Designing a nanobody against a STAS/SEC14 domain-containing protein

The target is a STAS/SEC14 domain-containing protein from Methylococcaceae.

Target sequence: MSAKIISTTDGIVTIKITGLFTYPDQLALQNATIDLIPQQGKISVLSIYEDFQGWSKDDRWEDVSFQEKSDPYIKKMAIVGEEKWRELALMSVGAGFRGFPVAYFQTAELDKAKAWLMSE

Starting nanobody, numbered sequentially: EVQLVESGGGLVQPGGSLRLSCTASGMISKSNRRGWYRQAPGNQRELAATIFSSGRAYYADSVKGRFTISRDKNTVYLQMNSLKPEDTAVYYCHLLDSGLYDLPALYWGQGTQVTVSS

Co-folded model of the target and the binder:
């Protein structure tokens, strides 16, 4: 299990992803977050990469059905990780075509990421 | 090893049209996402359009209704209509392959200049 929700406070769902991110990990995160949206209205997402090794191959990464359903309820998304993953992470999550801002922060900038998520 | 070759750029007047193409060579899985980013001088590279292997397309708000992305085999096309001076940039095609290797493979074209001059 390489991905889990570690906090849901202040309207921010904080996710830690360790090692290789798999499509089953994404499904588990999606199932865990579906119940949070009605309780909090819009949520912000903080994804923290820890010892991150990228994404496993899977034909299902092309499936956008859940994100199209959940995107109206997302305010902002921040990703925190090593610089070498910035370009691939932003492209993989669809920065630029999602209905909310997405930003990438280096591992040392966790506080900056949290401040950005709280800003209007 | 995958290589992307772009073509179709050039100089046009405002209101004009251009069609970019980007042909991929090499081993590519069926699970690939294609698209164009663009970069104006002094700016960061930004998404213009993307198309999934299913044919589902997404656009930046700044180009919606004016640009159309399509794909056929190893070639992806960007039809750019009603061009504005703000569309002036180097356009880079890309390919993201999630189905061949355990690390997704990301490839970029060399870039093609689009200039919209009033």
């Amino acid at each position: 299990m390489s991905a889990k929700i570690i906090s849901t406070t202040d309207g921010i769902v904080t996710i830690k992803i360790t090692g290789l991110f798999t499509y089953p990990d994404q499904l588990a995160l999606q199932n865990a977050t579906i119940d949070l949206i009605p309780q909090q209205g819009k949520i912000s997402v903080l994804s923290i990469y820890e010892d991150f090794q990228g994404w496993s191959k899977d034909d299902r990464w092309e499936d956008v059905s859940f994100q199209e359903k959940s995107d109206p309820y997302i305010k902002k998304m921040a990703i925190v990780g090593e610089e070498k993953w910035r370009e691939l992470a932003l492209m993989s999550v669809g920065a630029g075509f999602r209905g909310f801002p997405v930003a990438y922060f280096q591992t040392a900038e966790l506080d900056k990421a949290k401040a950005w998520l709280m800003s209007e | 090893e995958v290589q992307l070759v772009e073509s179709g750029g050039g100089l046009v007047q405002p209101g004009g049209s251009l069609r970019l193409s980007c042909t991929a060579s090499g081993m590519i899985s069926k699970s690939n996402r294609r698209g164009w980013y663009r970069q104006a001088p002094g700016n960061q590279r930004e998404l213009a359009a993307t198309i999934f292997s299913s044919g589902r397309a997404y656009y930046a708000d700044s180009v919606k209704g004016r640009f159309t992305i399509s794909r056929d085999k190893n070639t992806v096309y960007l039809q750019m209509n009603s061009l504005k001076p703000e569309d002036t940039a180097v356009y880079y095609c890309h390919l993201l392959d999630s189905g061949l290797y355990d690390l997704p493979a990301l490839y970029w074209g060399q870039g093609t200049q689009v200039t919209v001059s009033s």

All structures and binding effects described here are computed predictions, and none has been measured.

1. With Phe52Leu, the binder is expected to bind less tightly than the starting design. Phe52, in CDR2, rests against the target's Glu62, Val64 and Phe97, whereas leucine reaches only Val64. Leucine is also hydrophobic, but a broad, flat ring appears better suited to spanning this patch. Phe52 stays.

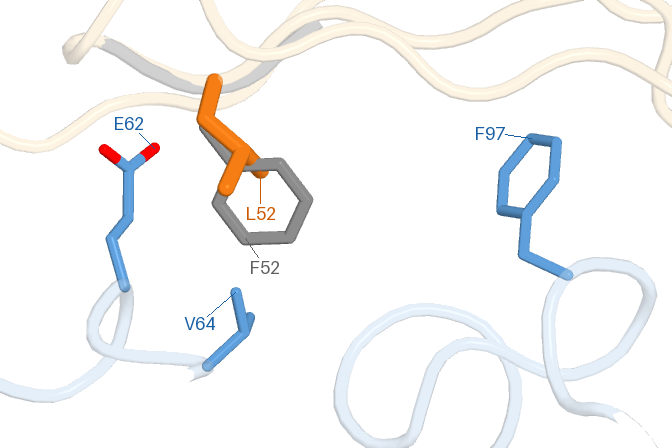
Phe52Leu beside target Glu62, Val64 and Phe97, with the old side chain gray, the new one orange and the target's residues blue. Dashes in these pictures mark polar contacts in a single prediction; the discussion ignores those that don't recur across predictions.

2. Per the model, Tyr59Leu in CDR2 with Pro104Leu in CDR3 moves binding downward. Tyr59 only grazes the target's Gly96 and Phe97, and leucine there has no lasting contact. Leu104 keeps proline's packing on target Trp55 and Leu88, adds Trp61, and forms a backbone hydrogen bond with Trp55. These gains do not explain the decline, though losing proline's rigidity could carry a cost. Neither mutation is kept.

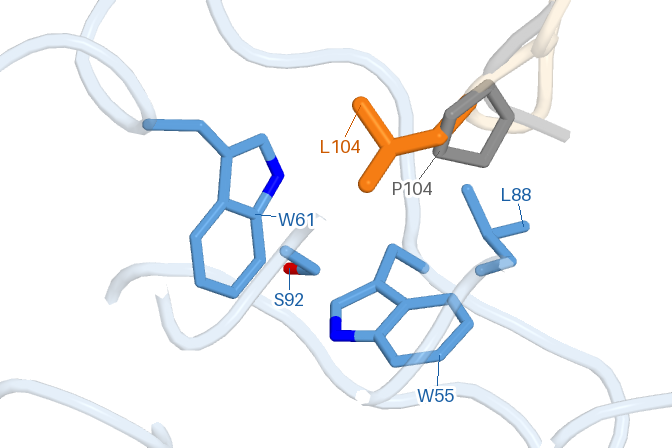
Pro104Leu with target Trp55, Trp61, Leu88 and Ser92.

3. Judged against the best design so far, the Phe52Ser and Arg56Ser variant has a far looser predicted hold, and the model cannot place it reliably. These CDR2 mutations remove both the ring that covers target Glu62, Val64 and Phe97 and the salt bridge to Glu68. Serine is probably too small for either job, though the two effects cannot be separated. Both are discarded.

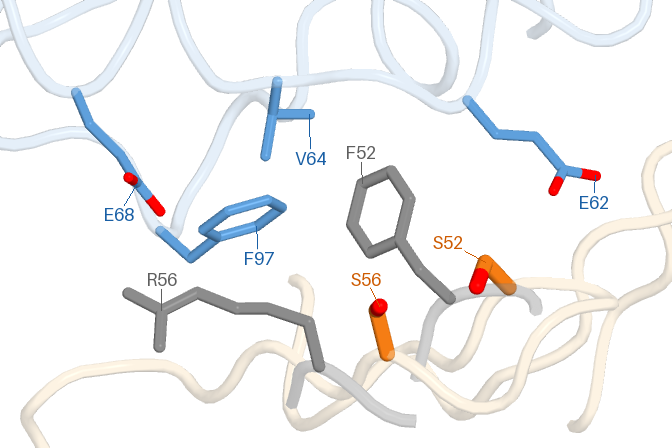
Phe52Ser and Arg56Ser with target Glu62, Val64, Glu68 and Phe97.

4. With Leu96Trp and Ser98Met in CDR3, predicted binding falls. Leu96 hardly reaches the target, while tryptophan lies against its helical Leu88, Met91 and Ser92. Met98 retains packing on target Trp61 and adds Glu62, but gives up serine's backbone hydrogen bond to Asp58. The binder's Pro104 also leaves target Trp55. The added bulk may shift the loop at the expense of existing contacts, and the pair is dropped.

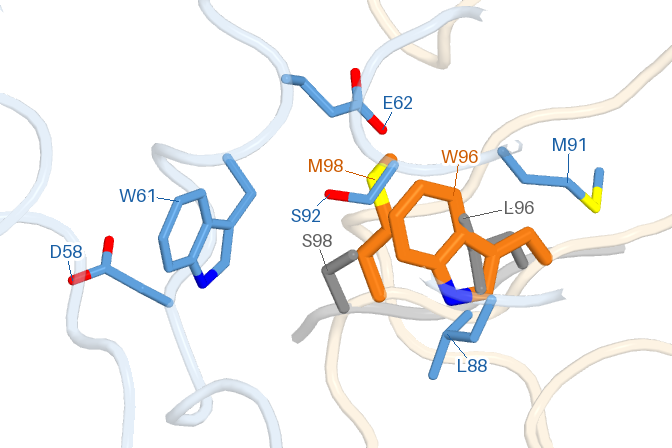
Leu96Trp and Ser98Met with target Asp58, Trp61, Glu62, Leu88, Met91 and Ser92.

5. By the model's reckoning, the variant with Tyr58Lys in CDR2 and Ser98Arg in CDR3 binds about as well as the best design so far. Lys58 turns tyrosine's hydrogen bond to target Glu68 into a salt bridge and still touches Phe97. Arg98 keeps serine's contacts and pairs with target Glu62, but the binder's Ser53 loses its hydrogen bonds to that glutamate. The new charges seem to exchange one polar interaction for another, so the design is unchanged.

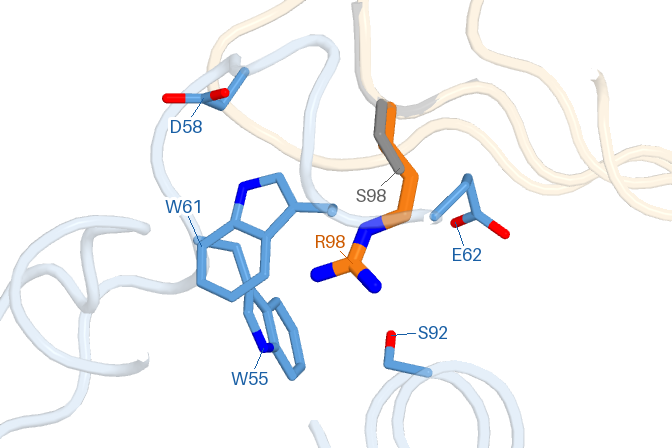
Ser98Arg with target Trp55, Asp58, Trp61, Glu62 and Ser92.

6. The Leu106Phe variant is predicted to be a looser binder than the best design so far. Leu106, near the end of CDR3, sits against target Glu87 and Met91, and phenylalanine extends this packing to Leu88. The contacts alone do not account for the loss. One possibility is that a rigid, nonpolar ring fits poorly beside the charged Glu87. The mutation is set aside.

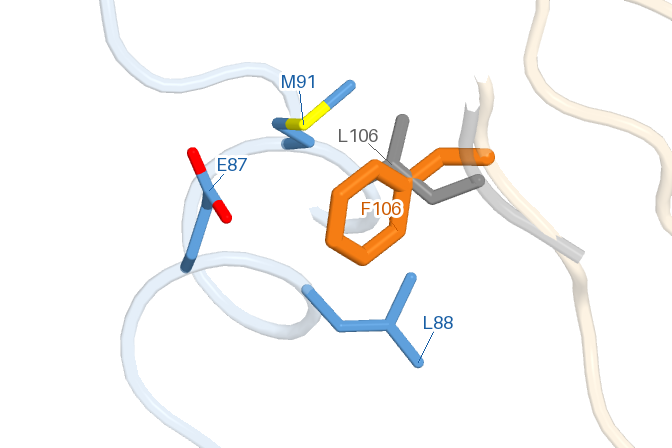
Leu106Phe with target Glu87, Leu88 and Met91.

7. With Ser31Lys in CDR1 and Leu96Glu in CDR3, the binder is expected to bind far less tightly, and no dependable complex emerges. Ser31 had hydrogen-bonded to target Asp59, and Leu96 lay near Leu88 and Ser92. Lysine could in principle complement an aspartate, whereas glutamate brings a charge to a largely nonpolar patch. That mismatch is a plausible cause, but it is not tested alone. Neither mutation is retained.

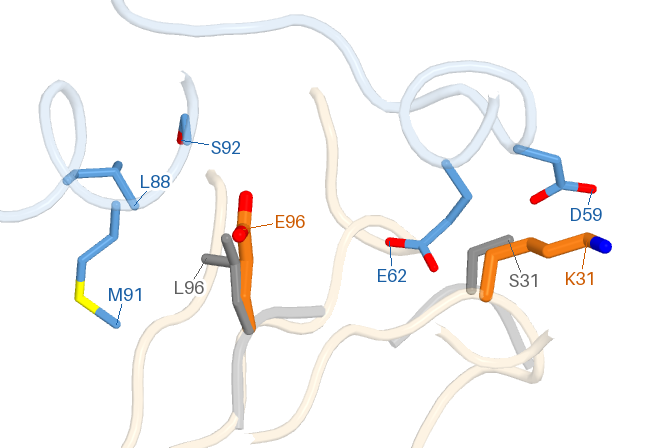
Ser31Lys and Leu96Glu, overlaid on the earlier pose, with target Asp59, Glu62, Leu88, Met91 and Ser92.

8. Per the model, Tyr58Arg with His94Val sends binding sharply downward. Arg58 still touches target Phe97 but, despite its charge, does not replace tyrosine's hydrogen bond to Glu68. Val94, at the base of CDR3, meets target Met91 as histidine did. Elsewhere, the binder's Leu47, Phe52 and Ser98 lose packing on target Gly96, Phe97 and Trp61, respectively. This suggests a less favorable seating of the whole binder, and both mutations are dropped.

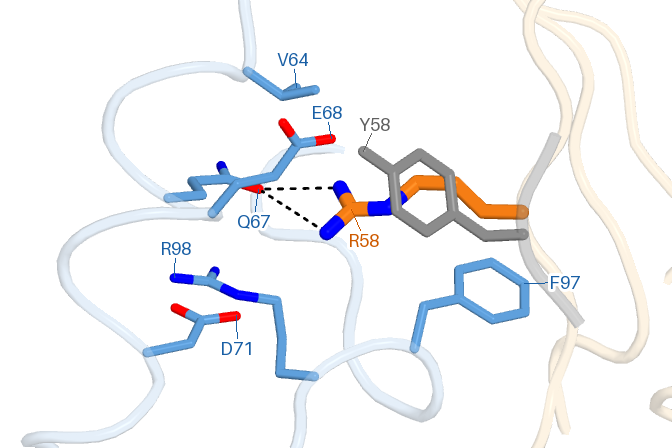
Tyr58Arg with target Val64, Glu68, Phe97 and neighboring residues.

9. Compared with the best design so far, the Arg33Pro and Tyr101Ile variant's predicted hold is much looser, and its position on the target is uncertain. Arg33, in CDR1, had linked two parts of the target through a salt bridge to Glu62 and a hydrogen bond to the Met91 backbone. Proline can supply neither and may distort the loop. Tyr101, in CDR3, had only brushed target Lys57, making the arginine the likelier loss. Both original residues stay.

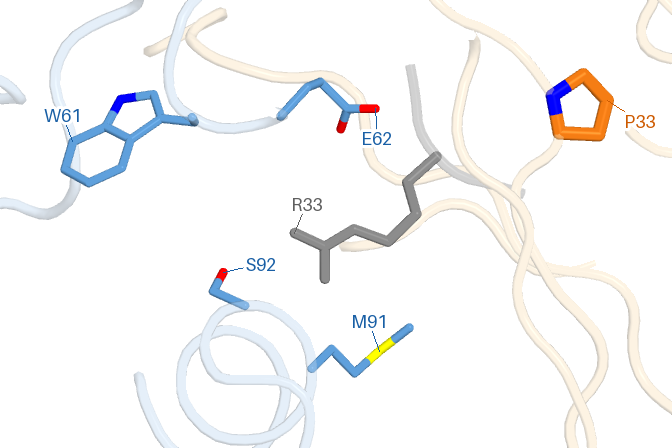
Arg33Pro, overlaid on the earlier pose, with target Trp61, Glu62, Met91 and Ser92.

10. With Gly99Ser in CDR3, predicted binding stays about level. Glycine lies at the fringe of the target's Lys57 and Asp59, and serine settles against Lys57. A small contact with a typically flexible side chain probably adds little, and the mutation is not carried forward.

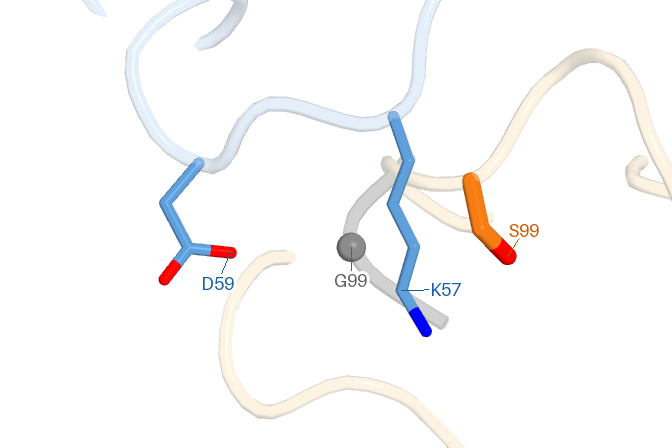
Gly99Ser with target Lys57 and Asp59.

11. By the model's reckoning, the Ser98Trp variant is a stronger binder than the best design so far. Tryptophan preserves serine's backbone hydrogen bond to target Asp58 and its packing on Trp61, while also reaching Trp55, Glu62 and Ser92 and hydrogen-bonding to Glu62. Its large ring system appears to fill an aromatic-lined space more completely than serine, methionine or arginine does. Trp98 is carried forward.

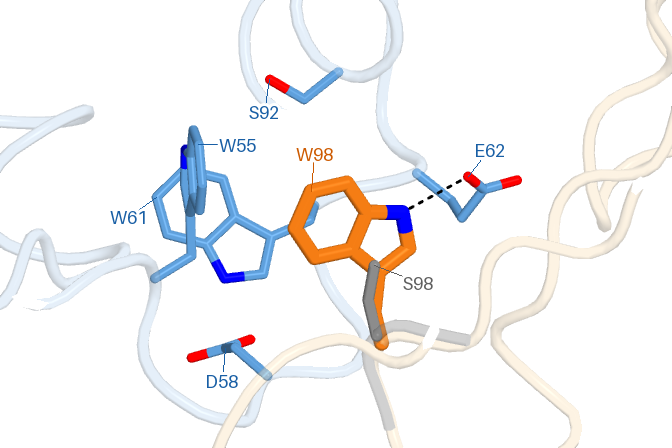
Ser98Trp with target Trp55, Asp58, Trp61, Glu62 and Ser92.

12. The variant with Arg56Lys and Trp98Thr is likely, in the model, to be looser than the best design so far. Lys56 maintains arginine's packing and salt bridge with target Glu68. Thr98 keeps the contacts with target Asp58 and Trp61 but loses Trp55, Glu62 and Ser92. The decline therefore probably comes from emptying the space that tryptophan filled. Arg56 and Trp98 remain.

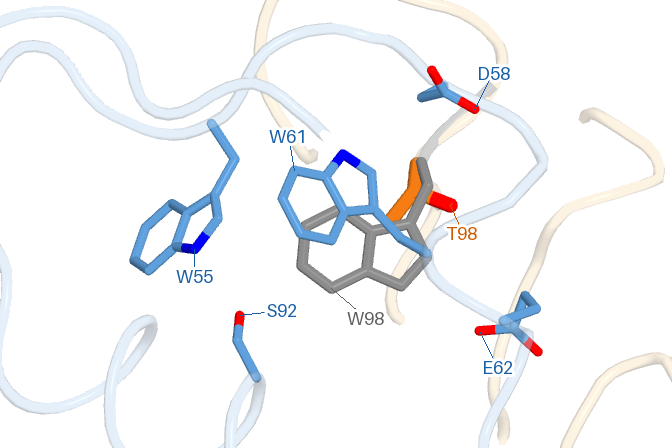
Trp98Thr with target Trp55, Asp58, Trp61, Glu62 and Ser92.

13. With Ser31Asn and Leu103Ile, the binder is expected to bind about as tightly as before. Asn31, like serine, touches and hydrogen-bonds to target Asp59. In the best design so far, CDR3's Leu103 only skims target Leu20, Gln53, Gly54 and Trp55, whereas isoleucine leans on Trp85. The binder's Leu96 meanwhile loses target Leu88. These conservative mutations seem to rearrange contacts without net benefit, and neither is adopted.

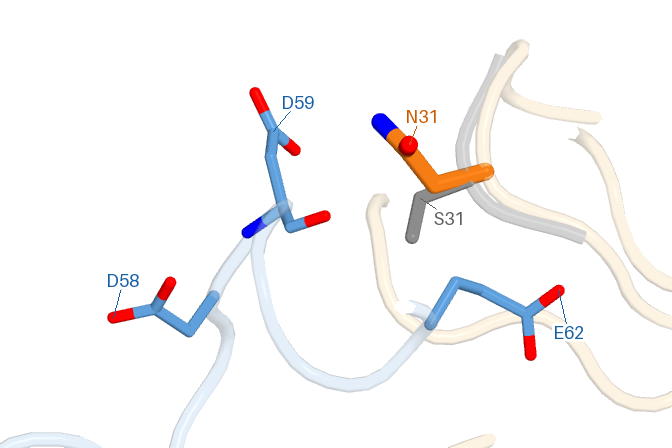
Ser31Asn with target Asp58, Asp59 and Glu62.

14. Per the model, Asp102Ser in CDR3 moves binding neither up nor down appreciably. Both side chains make only glancing contact with target Trp55, Ser56 and Lys57. Although the aspartate is near a lysine, its charge appears to contribute little. The design keeps Asp102.

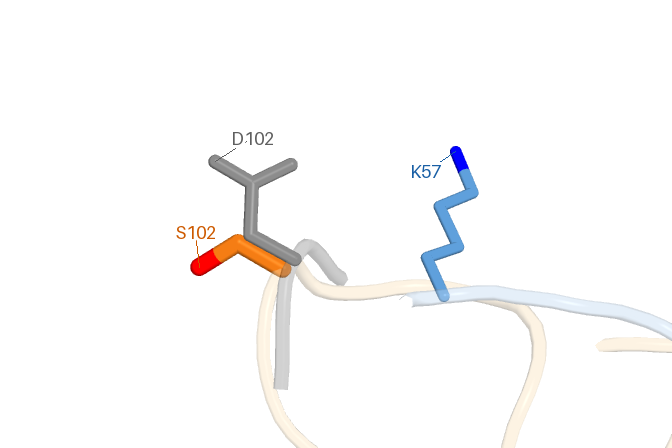
Asp102Ser with target Lys57.

15. Judged against the best design so far, the Leu96Phe and Leu103Gln variant has a firmer predicted hold. Position 96 trades contact with target Leu88 for Met91 and Ser92. Gln103 replaces leucine's faint contacts by resting on target Gly54 and hydrogen-bonding to the Trp55 backbone, a natural partner for an amide. The binder's Gly99 also gains a hydrogen bond to target Lys57, while its Pro104 leaves Leu88. The credit cannot be divided, and both mutations are carried forward.

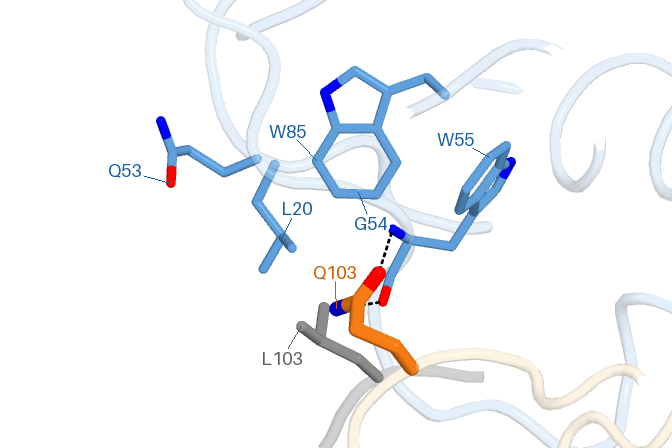
Leu103Gln with target Leu20, Gln53, Gly54, Trp55 and Trp85.

16. With Ala105Val and Leu106Ser in CDR3, predicted binding rises. Ala105 has no persistent target contact, and valine just reaches Leu88. Ser106 gives up leucine's packing on target Met91 but stays against Glu87 and hydrogen-bonds to it. Together with the Leu106Phe result, this suggests that a small polar group suits the site better than nonpolar bulk, although valine may also contribute. Both mutations are kept.

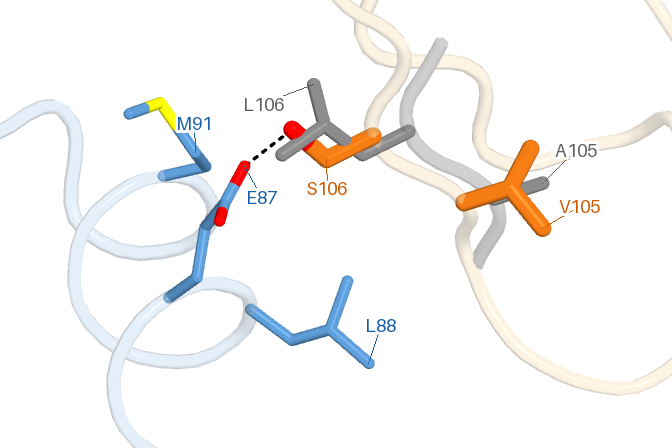
Ala105Val and Leu106Ser with target Glu87, Leu88 and Met91.

The best design overall carries Leu96Phe, Ser98Trp, Leu103Gln, Ala105Val and Leu106Ser, all in CDR3. Its interface is modelled with confidence, and it is predicted to bind far better than the starting design.

Final sequence: EVQLVESGGGLVQPGGSLRLSCTASGMISKSNRRGWYRQAPGNQRELAATIFSSGRAYYADSVKGRFTISRDKNTVYLQMNSLKPEDTAVYYCHLFDWGLYDQPVSYWGQGTQVTVSS

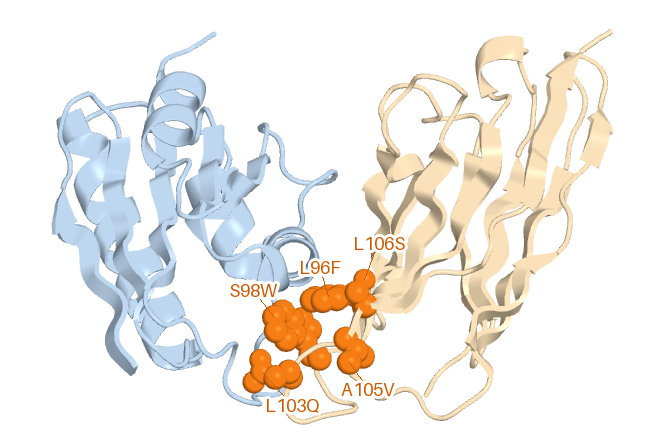
The final complex, with the target pale blue, the binder pale orange and the mutated side chains as orange spheres.

What does this target want from a binder? The predictions favor aromatic side chains on its nonpolar patches. The clearest cases, each tested alone, are the binder's Trp98, against target Trp55 and Trp61, and its Phe52, across Val64 and Phe97. Target Phe97 is also covered by the binder's Leu47, Thr50 and Tyr58, and target Met91 by the binder's Tyr37, His94, Phe96 and Trp108.

Around these patches, the predictions favor well-placed polar partners. The binder's Arg33 bonds to the target's Met91 backbone, Ser53 to Glu62, and the positively charged Arg56 to Glu68. They also favor glutamine at binder position 103 for the target's Trp55 backbone and serine at 106 for Glu87, although each arrived with a second mutation. The substitutions tried at binder positions 99 and 102 make little predicted difference.

The predictions argue against shrinking binder residues 52 or 98 and against phenylalanine at 106. Less certainly, they disfavor a negative charge at 96 and the removal of Arg33 or the charge at 56. Extra contacts alone are a poor guide, since several variants gain them and still lose predicted affinity.